# A minibinder against a bacterial polyketide cyclase

A phenylalanine on a loop of the target, a bacterial polyketide cyclase, was the most distinctive residue of this site, offering an aromatic ring beside a polar asparagine and a helical surface.

Target sequence: MATLRREIPVAAGAASVWQKLRDFGAVHTKVAPGFLTDLKMDKGDRILTFFNGMVARERLVTSDDETCRLVYSVVEGQASHYNAAVQVFPEGDGSRMVWTIDLLPNELAPAIGGMMDEAVKVMRKVLAE

Starting 63-residue binder: SLELIDIKELNKIFDKFEKDFKEKYKDKFPSEKAINKMMDKIKQVRTYFLLEVKKYNKEVEEQ

Folding the sequences together gives this model.
């Protein structure tokens, strides 16, 4: 079983961060520009192109404004199971964003973890703007 | 002096390689599923490589 988790401090309030995250069709501009190079919406899913040319189809599972929690799954890829949750919490003068991915098969975890680490670098900067 | 590596150009090279490899060898694999599993491995190598290139570019930018 592979679970990947990143806790990301962001120098912006939780409400501000959540407003960017909740805009499901704008992740490539409001959240992780450059790491994500393109987005197309198709039947409610977001089809994302990454900086390394990989493409993923992400399906919205839950968007909860009360808890600032976004859950999506990656479908039609190498993973037999891929669920991701992002939740934003107030922390000090800013916020803490918690990103958890549960996936199978376990062999995908190093590559996905590496992609998460690169995404975190971009998100910390962009979400604080 | 150290130079930034152009990831857009590397993506074009990988796109061409993957297309050419699949076209050249598709009939050497026992099924469409079999060649697609190989292409998946090639994409994993591409991911690891470009993650390292991105780390290199960041180090260059910080110098």
């Amino acid at each position: 079983m592979a679970t990947l988790r990143r806790e990301i401090p962001v120098a912006a309030g939780a409400a501000s961060v959540w407003q960017k995250l909740r805009d499901f069709g704008a992740v490539h501009t409001k959240v992780a520009p450059g790491f994500l190079t393109d987005l197309k919406m198709d039947k409610g899913d977001r089809i994302l192109t990454f900086f390394n040319g990989m493409v993923a189809r992400e399906r919205l599972v839950t968007s909860d404004d009360e808890t600032c929690r976004l859950v999506y799954s990656v479908v039609e890829g190498q993973a037999s199971h891929y669920n991701a949750a992002v939740q934003v919490f107030p922390e000090g003068d800013g916020s803490r964003m918690v990103w958890t991915i549960d996936l199978l098969p376990n062999e995908l975890a190093p590559a996905i973890g590496g992609m998460m680490d690169e995404a975190v670098k971009v998100m910390r900067k962009v979400l604080a703007e | 002096s150290l130079e930034l590596i152009d990831i857009k150009e590397l993506n074009k090279i990988f796109d061409k390689f993957e297309k050419d490899f699949k076209e050249k060898y598709k009939d050497k694999f026992p099924s469409e599923k079999a060649i697609n599993k190989m292409m998946d491995k090639i994409k994993q190598v591409r991911t690891y490589f470009l993650l390292e290139v991105k780390k290199y570019n960041k180090e260059v930018e910080e110098q």

All structures and binding effects here came from computation, not experiment. Each step was built on and compared with the incumbent, the best design so far, and only improvements were carried forward.

## Lys43Gln + Leu50Phe + Leu51Lys

On the binder's second helix, Lys43 lay against target Met54, Leu50 against target Asn52, and Leu51 among target Phe51, Gly114, Met115 and Glu118. Once all three were changed, the predicted grip loosened. No reliable pose emerged. Burying a charge at binder position 51 may have been costly, but that change was not isolated.

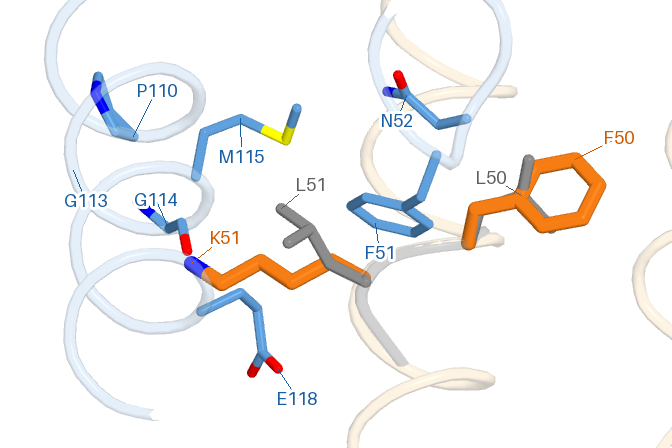
Leu51Lys and Leu50Phe near target Phe51, Asn52 and Met115, with old side chains gray, new ones orange and target residues blue. These views use one predicted model apiece and draw its polar contacts as dashes; the description keeps to bonds found in a majority of the models.

## Asp40Glu

Binder Asp40, on the second helix, rested against target loop residue Gln78. Changing it to glutamate impaired predicted binding and left the pose uncertain. The charge was unchanged, so the extra length was the likely problem.

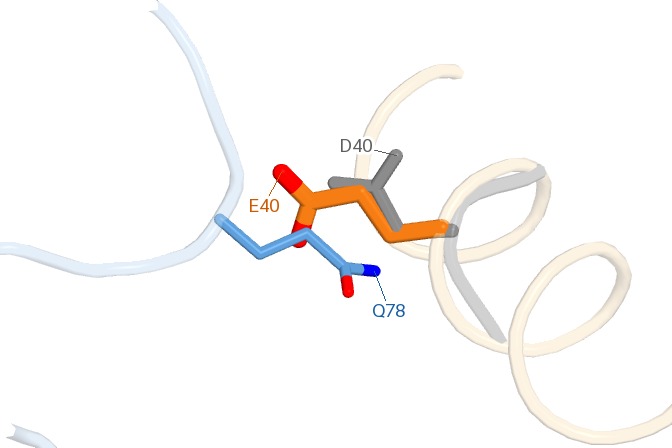
Asp40Glu beside target Gln78.

## Leu51Val

This step changed only binder Leu51, which spanned target Phe51 and the helix around target Met115. Computed affinity turned out lower, with no dependable pose. Valine is shorter and less suited to helices, so it probably filled this largely nonpolar patch less well.

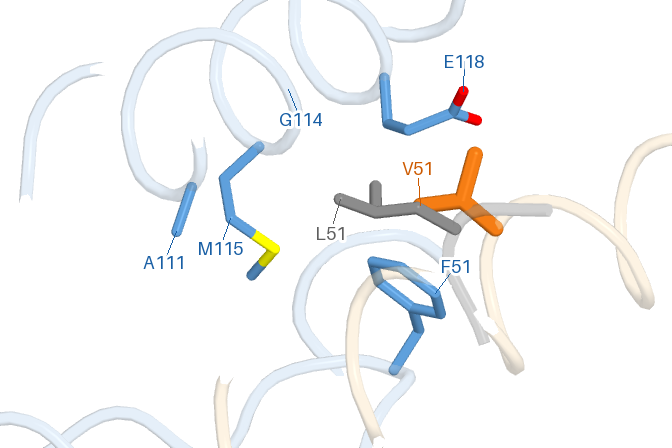
Leu51Val among target Phe51, Gly114, Met115 and Glu118.

## Lys43Phe + Tyr48Arg

Binder Lys43 touched target Met54, while Tyr48, further along the second helix, covered target Pro110 and Ala111. The variant was predicted to bind less strongly and could not be placed reliably. Arginine may have suited those nonpolar residues poorly, though either change could have been responsible.

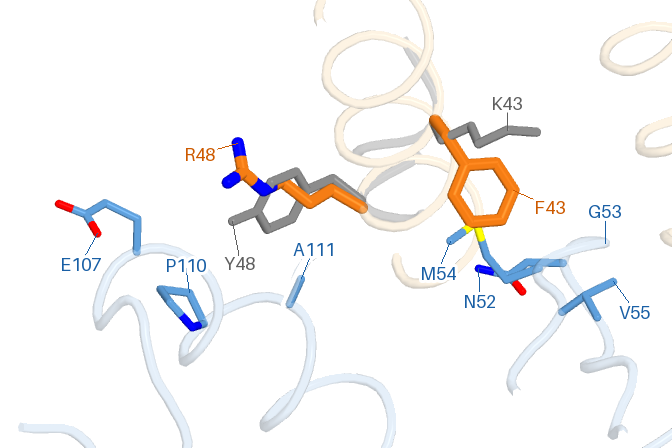
Lys43Phe and Tyr48Arg near target Met54, Pro110 and Ala111.

## Asp40Gln + Lys43Asp + Leu51Trp

The original binder residues met target Gln78, Met54 and the patch around Met115, respectively. According to the structural model, replacing them decreased binding. The pose was unresolved. Tryptophan may have crowded the leucine's space, but its effect could not be separated from the others.

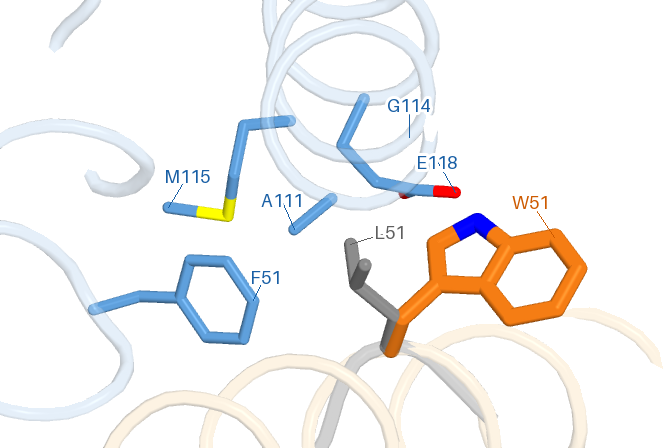
Leu51Trp among target Phe51, Gly114, Met115 and Glu118.

## Lys58Tyr

Binder Lys58, late in the second helix, only grazed target Lys121. With tyrosine there, the computed outcome was negative for binding. No trustworthy pose was available to explain why, but removing the positive charge this way was evidently not enough.

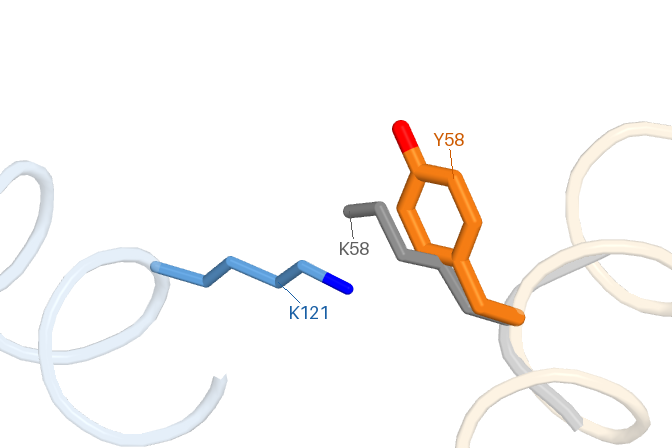
Lys58Tyr beside target Lys121.

## Tyr48Ala + Lys54Met

Binder Tyr48 covered target Pro110 and Ala111, and Lys54, on the same helix, lay along target Phe51 and Glu118. Once both were changed, the modelled grip tightened, and the variant became the incumbent.

Binder Ala48 made no steady contact, while the new methionine stayed on target Phe51. The pose shifted: binder Lys8 reached target Thr37, Asn11 hydrogen-bonded to the backbone of target Gly53, and Thr47 traded target Met115 for Phe51. Contacts with target Gln78 and Met54 were lost. The gain may have come from this overall reseating, so neither change could be credited alone.

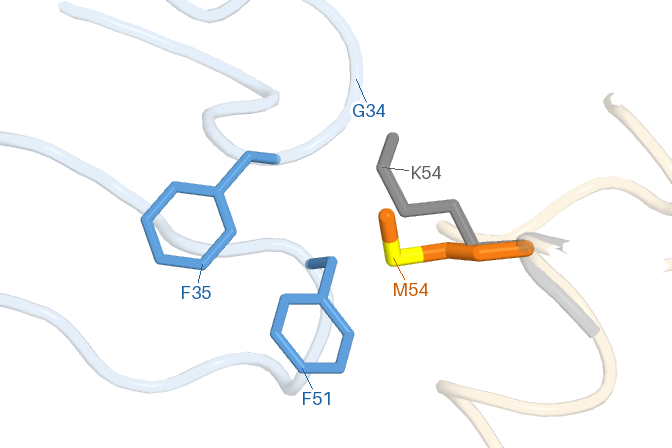
Lys54Met near target Gly34, Phe35 and Phe51.

## Leu50Met + Met54Lys

Binder Leu50 and Met54 both touched target Phe51, and the leucine also met target Asn52. This pair of changes was worth a look, because it severely impaired predicted binding. No reliable pose remained, perhaps because two contacts with the aromatic ring were disturbed at once.

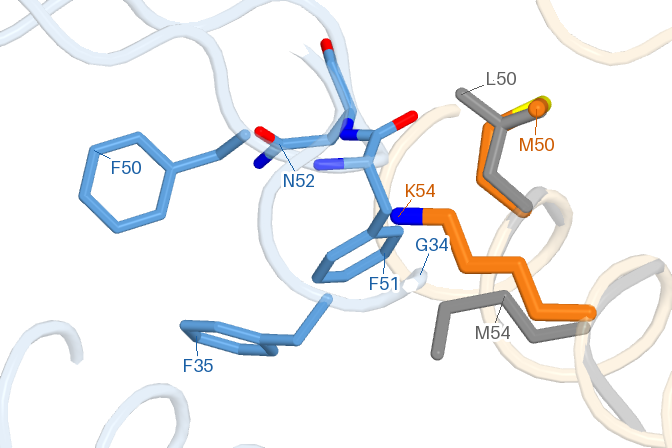
Met54Lys and Leu50Met near target Phe35, Phe51 and Asn52.

## Gln44Leu + Ala48Tyr + Lys58Asp

On the binder's second helix, Gln44 and Ala48 had no lasting partners, and Lys58 sat near the like charge of target Lys125. Computed affinity following these changes turned out higher, and all three were carried forward.

Binder Asp58 formed a salt bridge with target Lys121, although it also neared the negative target Glu118. Binder Tyr48 again covered target Pro110 and Ala111, hydrogen-bonding to the latter's backbone, while Leu44 brushed target Gln78, Glu107, Leu108 and Ala111. The pose shifted, bringing binder Asp40, Thr47 and Leu51 onto target Gln78, Met115 and Gly114, respectively. Better charge pairing and wider nonpolar coverage plausibly both helped.

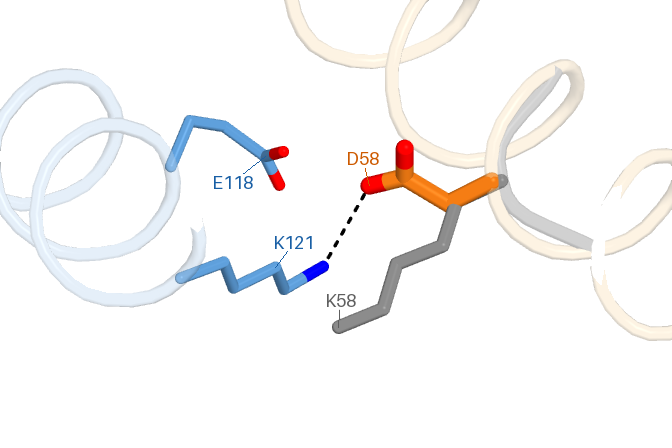
Lys58Asp near target Glu118 and Lys121.

## Met54Lys

Binder Met54 now lay against target Phe51 and Glu118. The lysine variant was predicted to bind more strongly and became the incumbent.

Lysine kept both contacts and added a salt bridge to target Glu118, which apparently outweighed its closeness to target Lys121. Its earlier reintroduction had come with Leu50Met, a different starting pose and a positive neighbour at binder position 58, so its value probably depended on its surroundings.

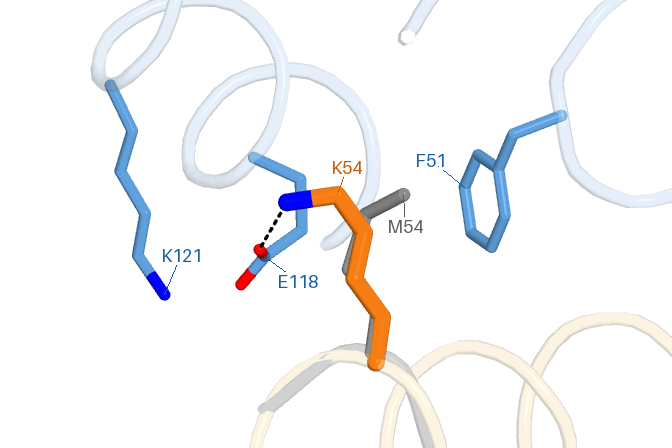
Met54Lys near target Phe51, Glu118 and Lys121.

## Leu50Lys

Binder Leu50 rested on target Asn52. According to the structural model, lysine there greatly decreased binding. The pose became uncertain, possibly because a charged group could not stay solvated so close to the target loop.

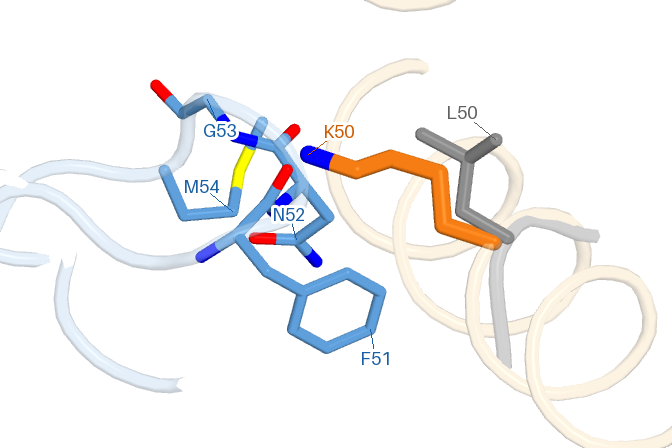
Leu50Lys beside target Phe51, Asn52, Gly53 and Met54.

## Leu50Trp

The same binder leucine, against target Asn52, was changed to tryptophan. The computed outcome was strongly negative for binding, with no settled pose. Nonpolar character alone seemed insufficient, suggesting that size and shape mattered too.

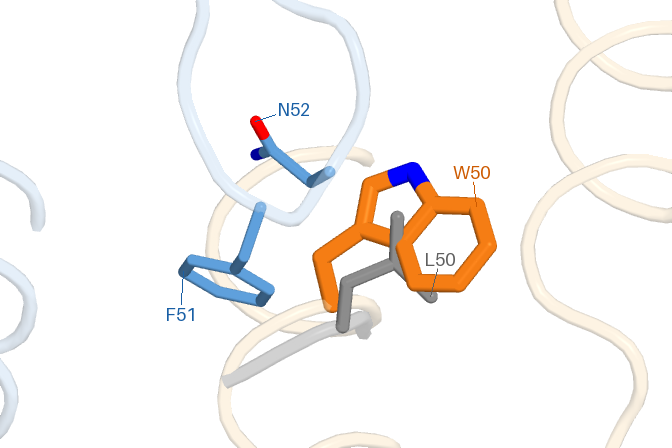
Leu50Trp beside target Phe51 and Asn52.

## Tyr48Phe

Binder Tyr48 lay over target Pro110 and Ala111. Once its hydroxyl was removed, the binder was expected to grip about as tightly as the incumbent, which was retained. Phenylalanine kept both contacts, suggesting that the ring supplied whatever this position contributed.

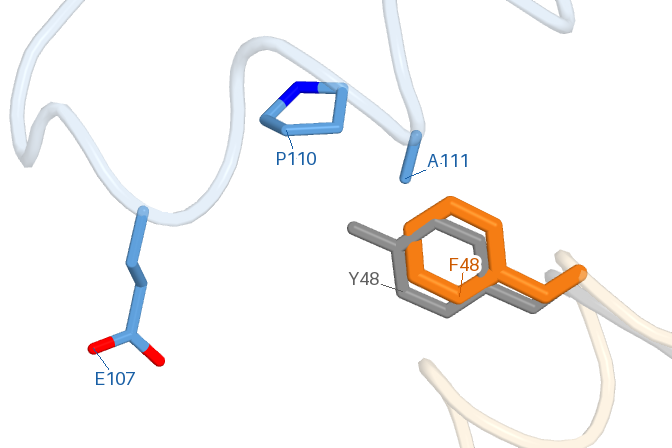
Tyr48Phe near target Glu107, Pro110 and Ala111.

## Asn11Gln + Leu50Lys

Asn11, on the binder's first helix, hydrogen-bonded to the backbone of target Phe51 and, like binder Leu50, touched target Asn52. Changing both sharply impaired predicted binding and left no credible pose. Leu50Lys had done that alone, so the glutamine's effect remained unknown.

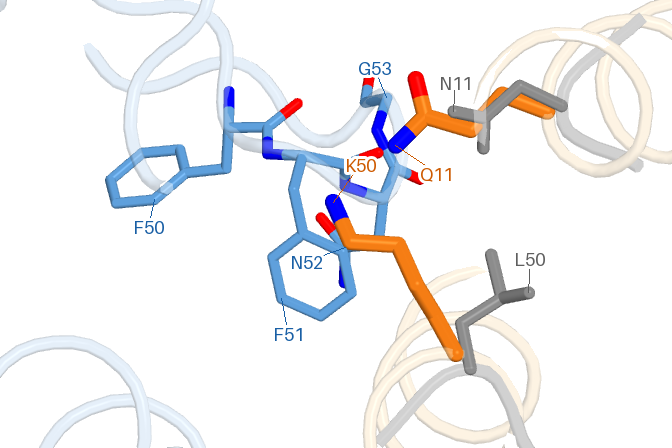
Asn11Gln and Leu50Lys near target Phe51, Asn52 and Gly53.

## Asn11Trp

Here binder Asn11, with its hydrogen bond to the target Phe51 backbone, was replaced alone. Computed affinity turned out far lower.

Tryptophan lay against target Asn52 and Gly53, but that hydrogen bond vanished, as did the one from binder Thr47 to target Asn52. Binder Lys43 gained a contact with target Gln78, and Tyr48 a bond to the target Ala111 backbone. These apparently could not replace the polar bonds to the loop.

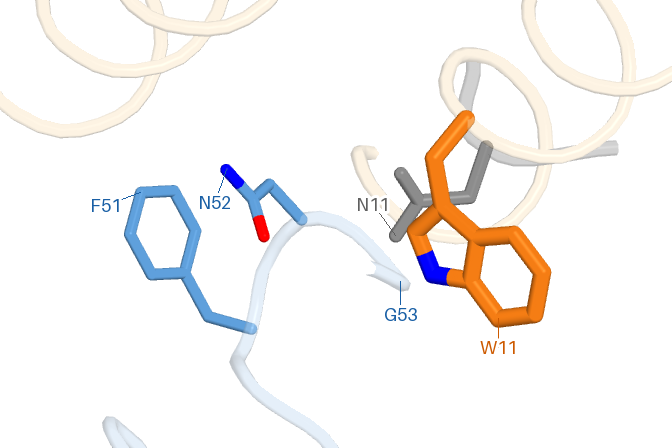
Asn11Trp beside target Phe51, Asn52 and Gly53.

## Asp40Ser + Lys43Ile + Arg46His

The backbone of binder Asp40 hydrogen-bonded to target Gln78. Binder Lys43 and Arg46 leaned on target Met54, and the arginine also bonded to the target Asn52 backbone. The variant was predicted to bind much less strongly, and its placement was unclear. Histidine may have been too short to keep arginine's bond, although any of the changes could have contributed.

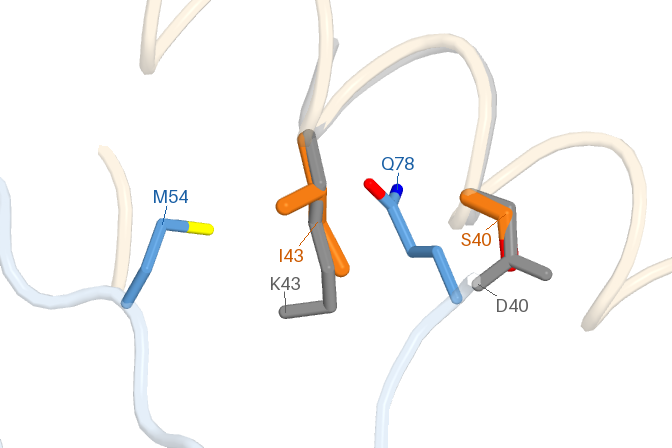
Asp40Ser and Lys43Ile near target Met54 and Gln78.

## Ile7Val

Ile7, on the binder's first helix, sat against target Phe51. According to the structural model, valine left binding essentially unaffected, and the incumbent stayed. The smaller side chain only skimmed that residue, suggesting that close packing here mattered little.

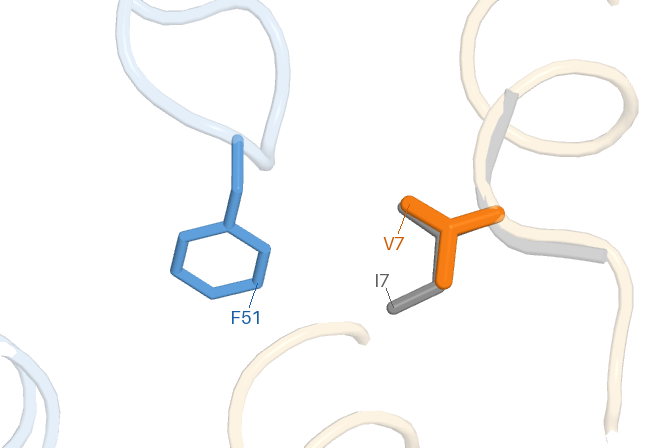
Ile7Val beside target Phe51.

## Glu18Tyr + Asp40Phe + Leu50Met

Binder Glu18, on the first helix, had no steady target contact, Asp40 bonded through its backbone to target Gln78, and Leu50 touched target Asn52. Against the incumbent, the computed outcome was negative for binding.

Binder Tyr18 found no lasting partner, Phe40 lay against target Gln78 and Leu108 without the hydrogen bond, and Met50 met target Phe51 and Asn52. Losing that bond or leucine's shape may have outweighed the added packing.

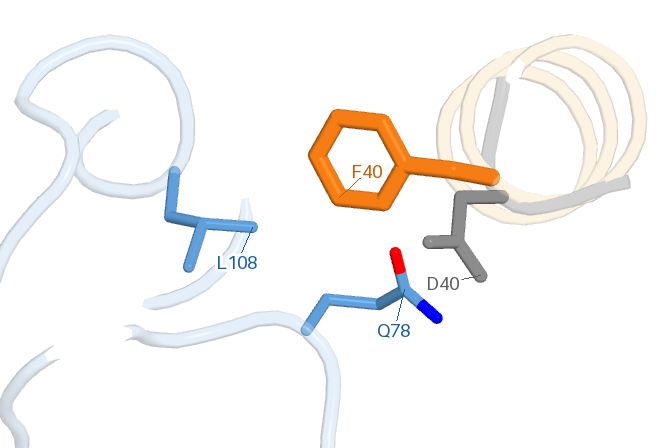
Asp40Phe near target Gln78 and Leu108.

## What this target wants from a binder

The best design came from the step that made Met54Lys alone. It differed from the start only by Gln44Leu + Lys58Asp, was predicted to bind far better, and had a confidently modelled interface.

Final sequence: SLELIDIKELNKIFDKFEKDFKEKYKDKFPSEKAINKMMDKIKLVRTYFLLEVKKYNDEVEEQ

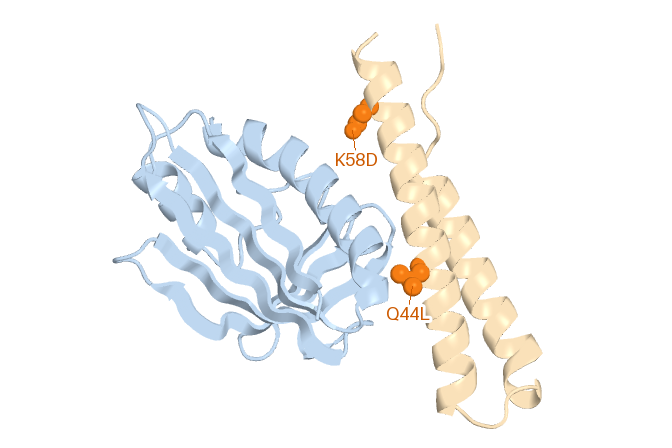
The final complex, with the target pale blue, the binder pale orange and side chains that differ from the start as orange spheres.

The predictions favored hydrogen bonds to the target's Phe51–Asn52 loop from binder Asn11, Arg46 and Thr47, of which only Asn11 was changed alone. They favored leucine at binder position 50 against that loop and at position 51 against the helical patch around target Met115. Binder Lys54 and Asp58 supplied complementary charges for target Glu118 and Lys121, while binder Asp40 and Lys43 met target Gln78 and Met54. The separate contribution of binder Leu44 was unresolved. Binder position 48 accepted tyrosine or phenylalanine, and alanine in a shifted pose, while position 7 accepted isoleucine or valine.

The predictions disfavored lysine or a bulky ring at binder position 50, tryptophan at 11, valine at 51, glutamate at 40 and tyrosine at 58. More broadly, they disfavored extra packing gained at the expense of hydrogen bonds to the target's loops.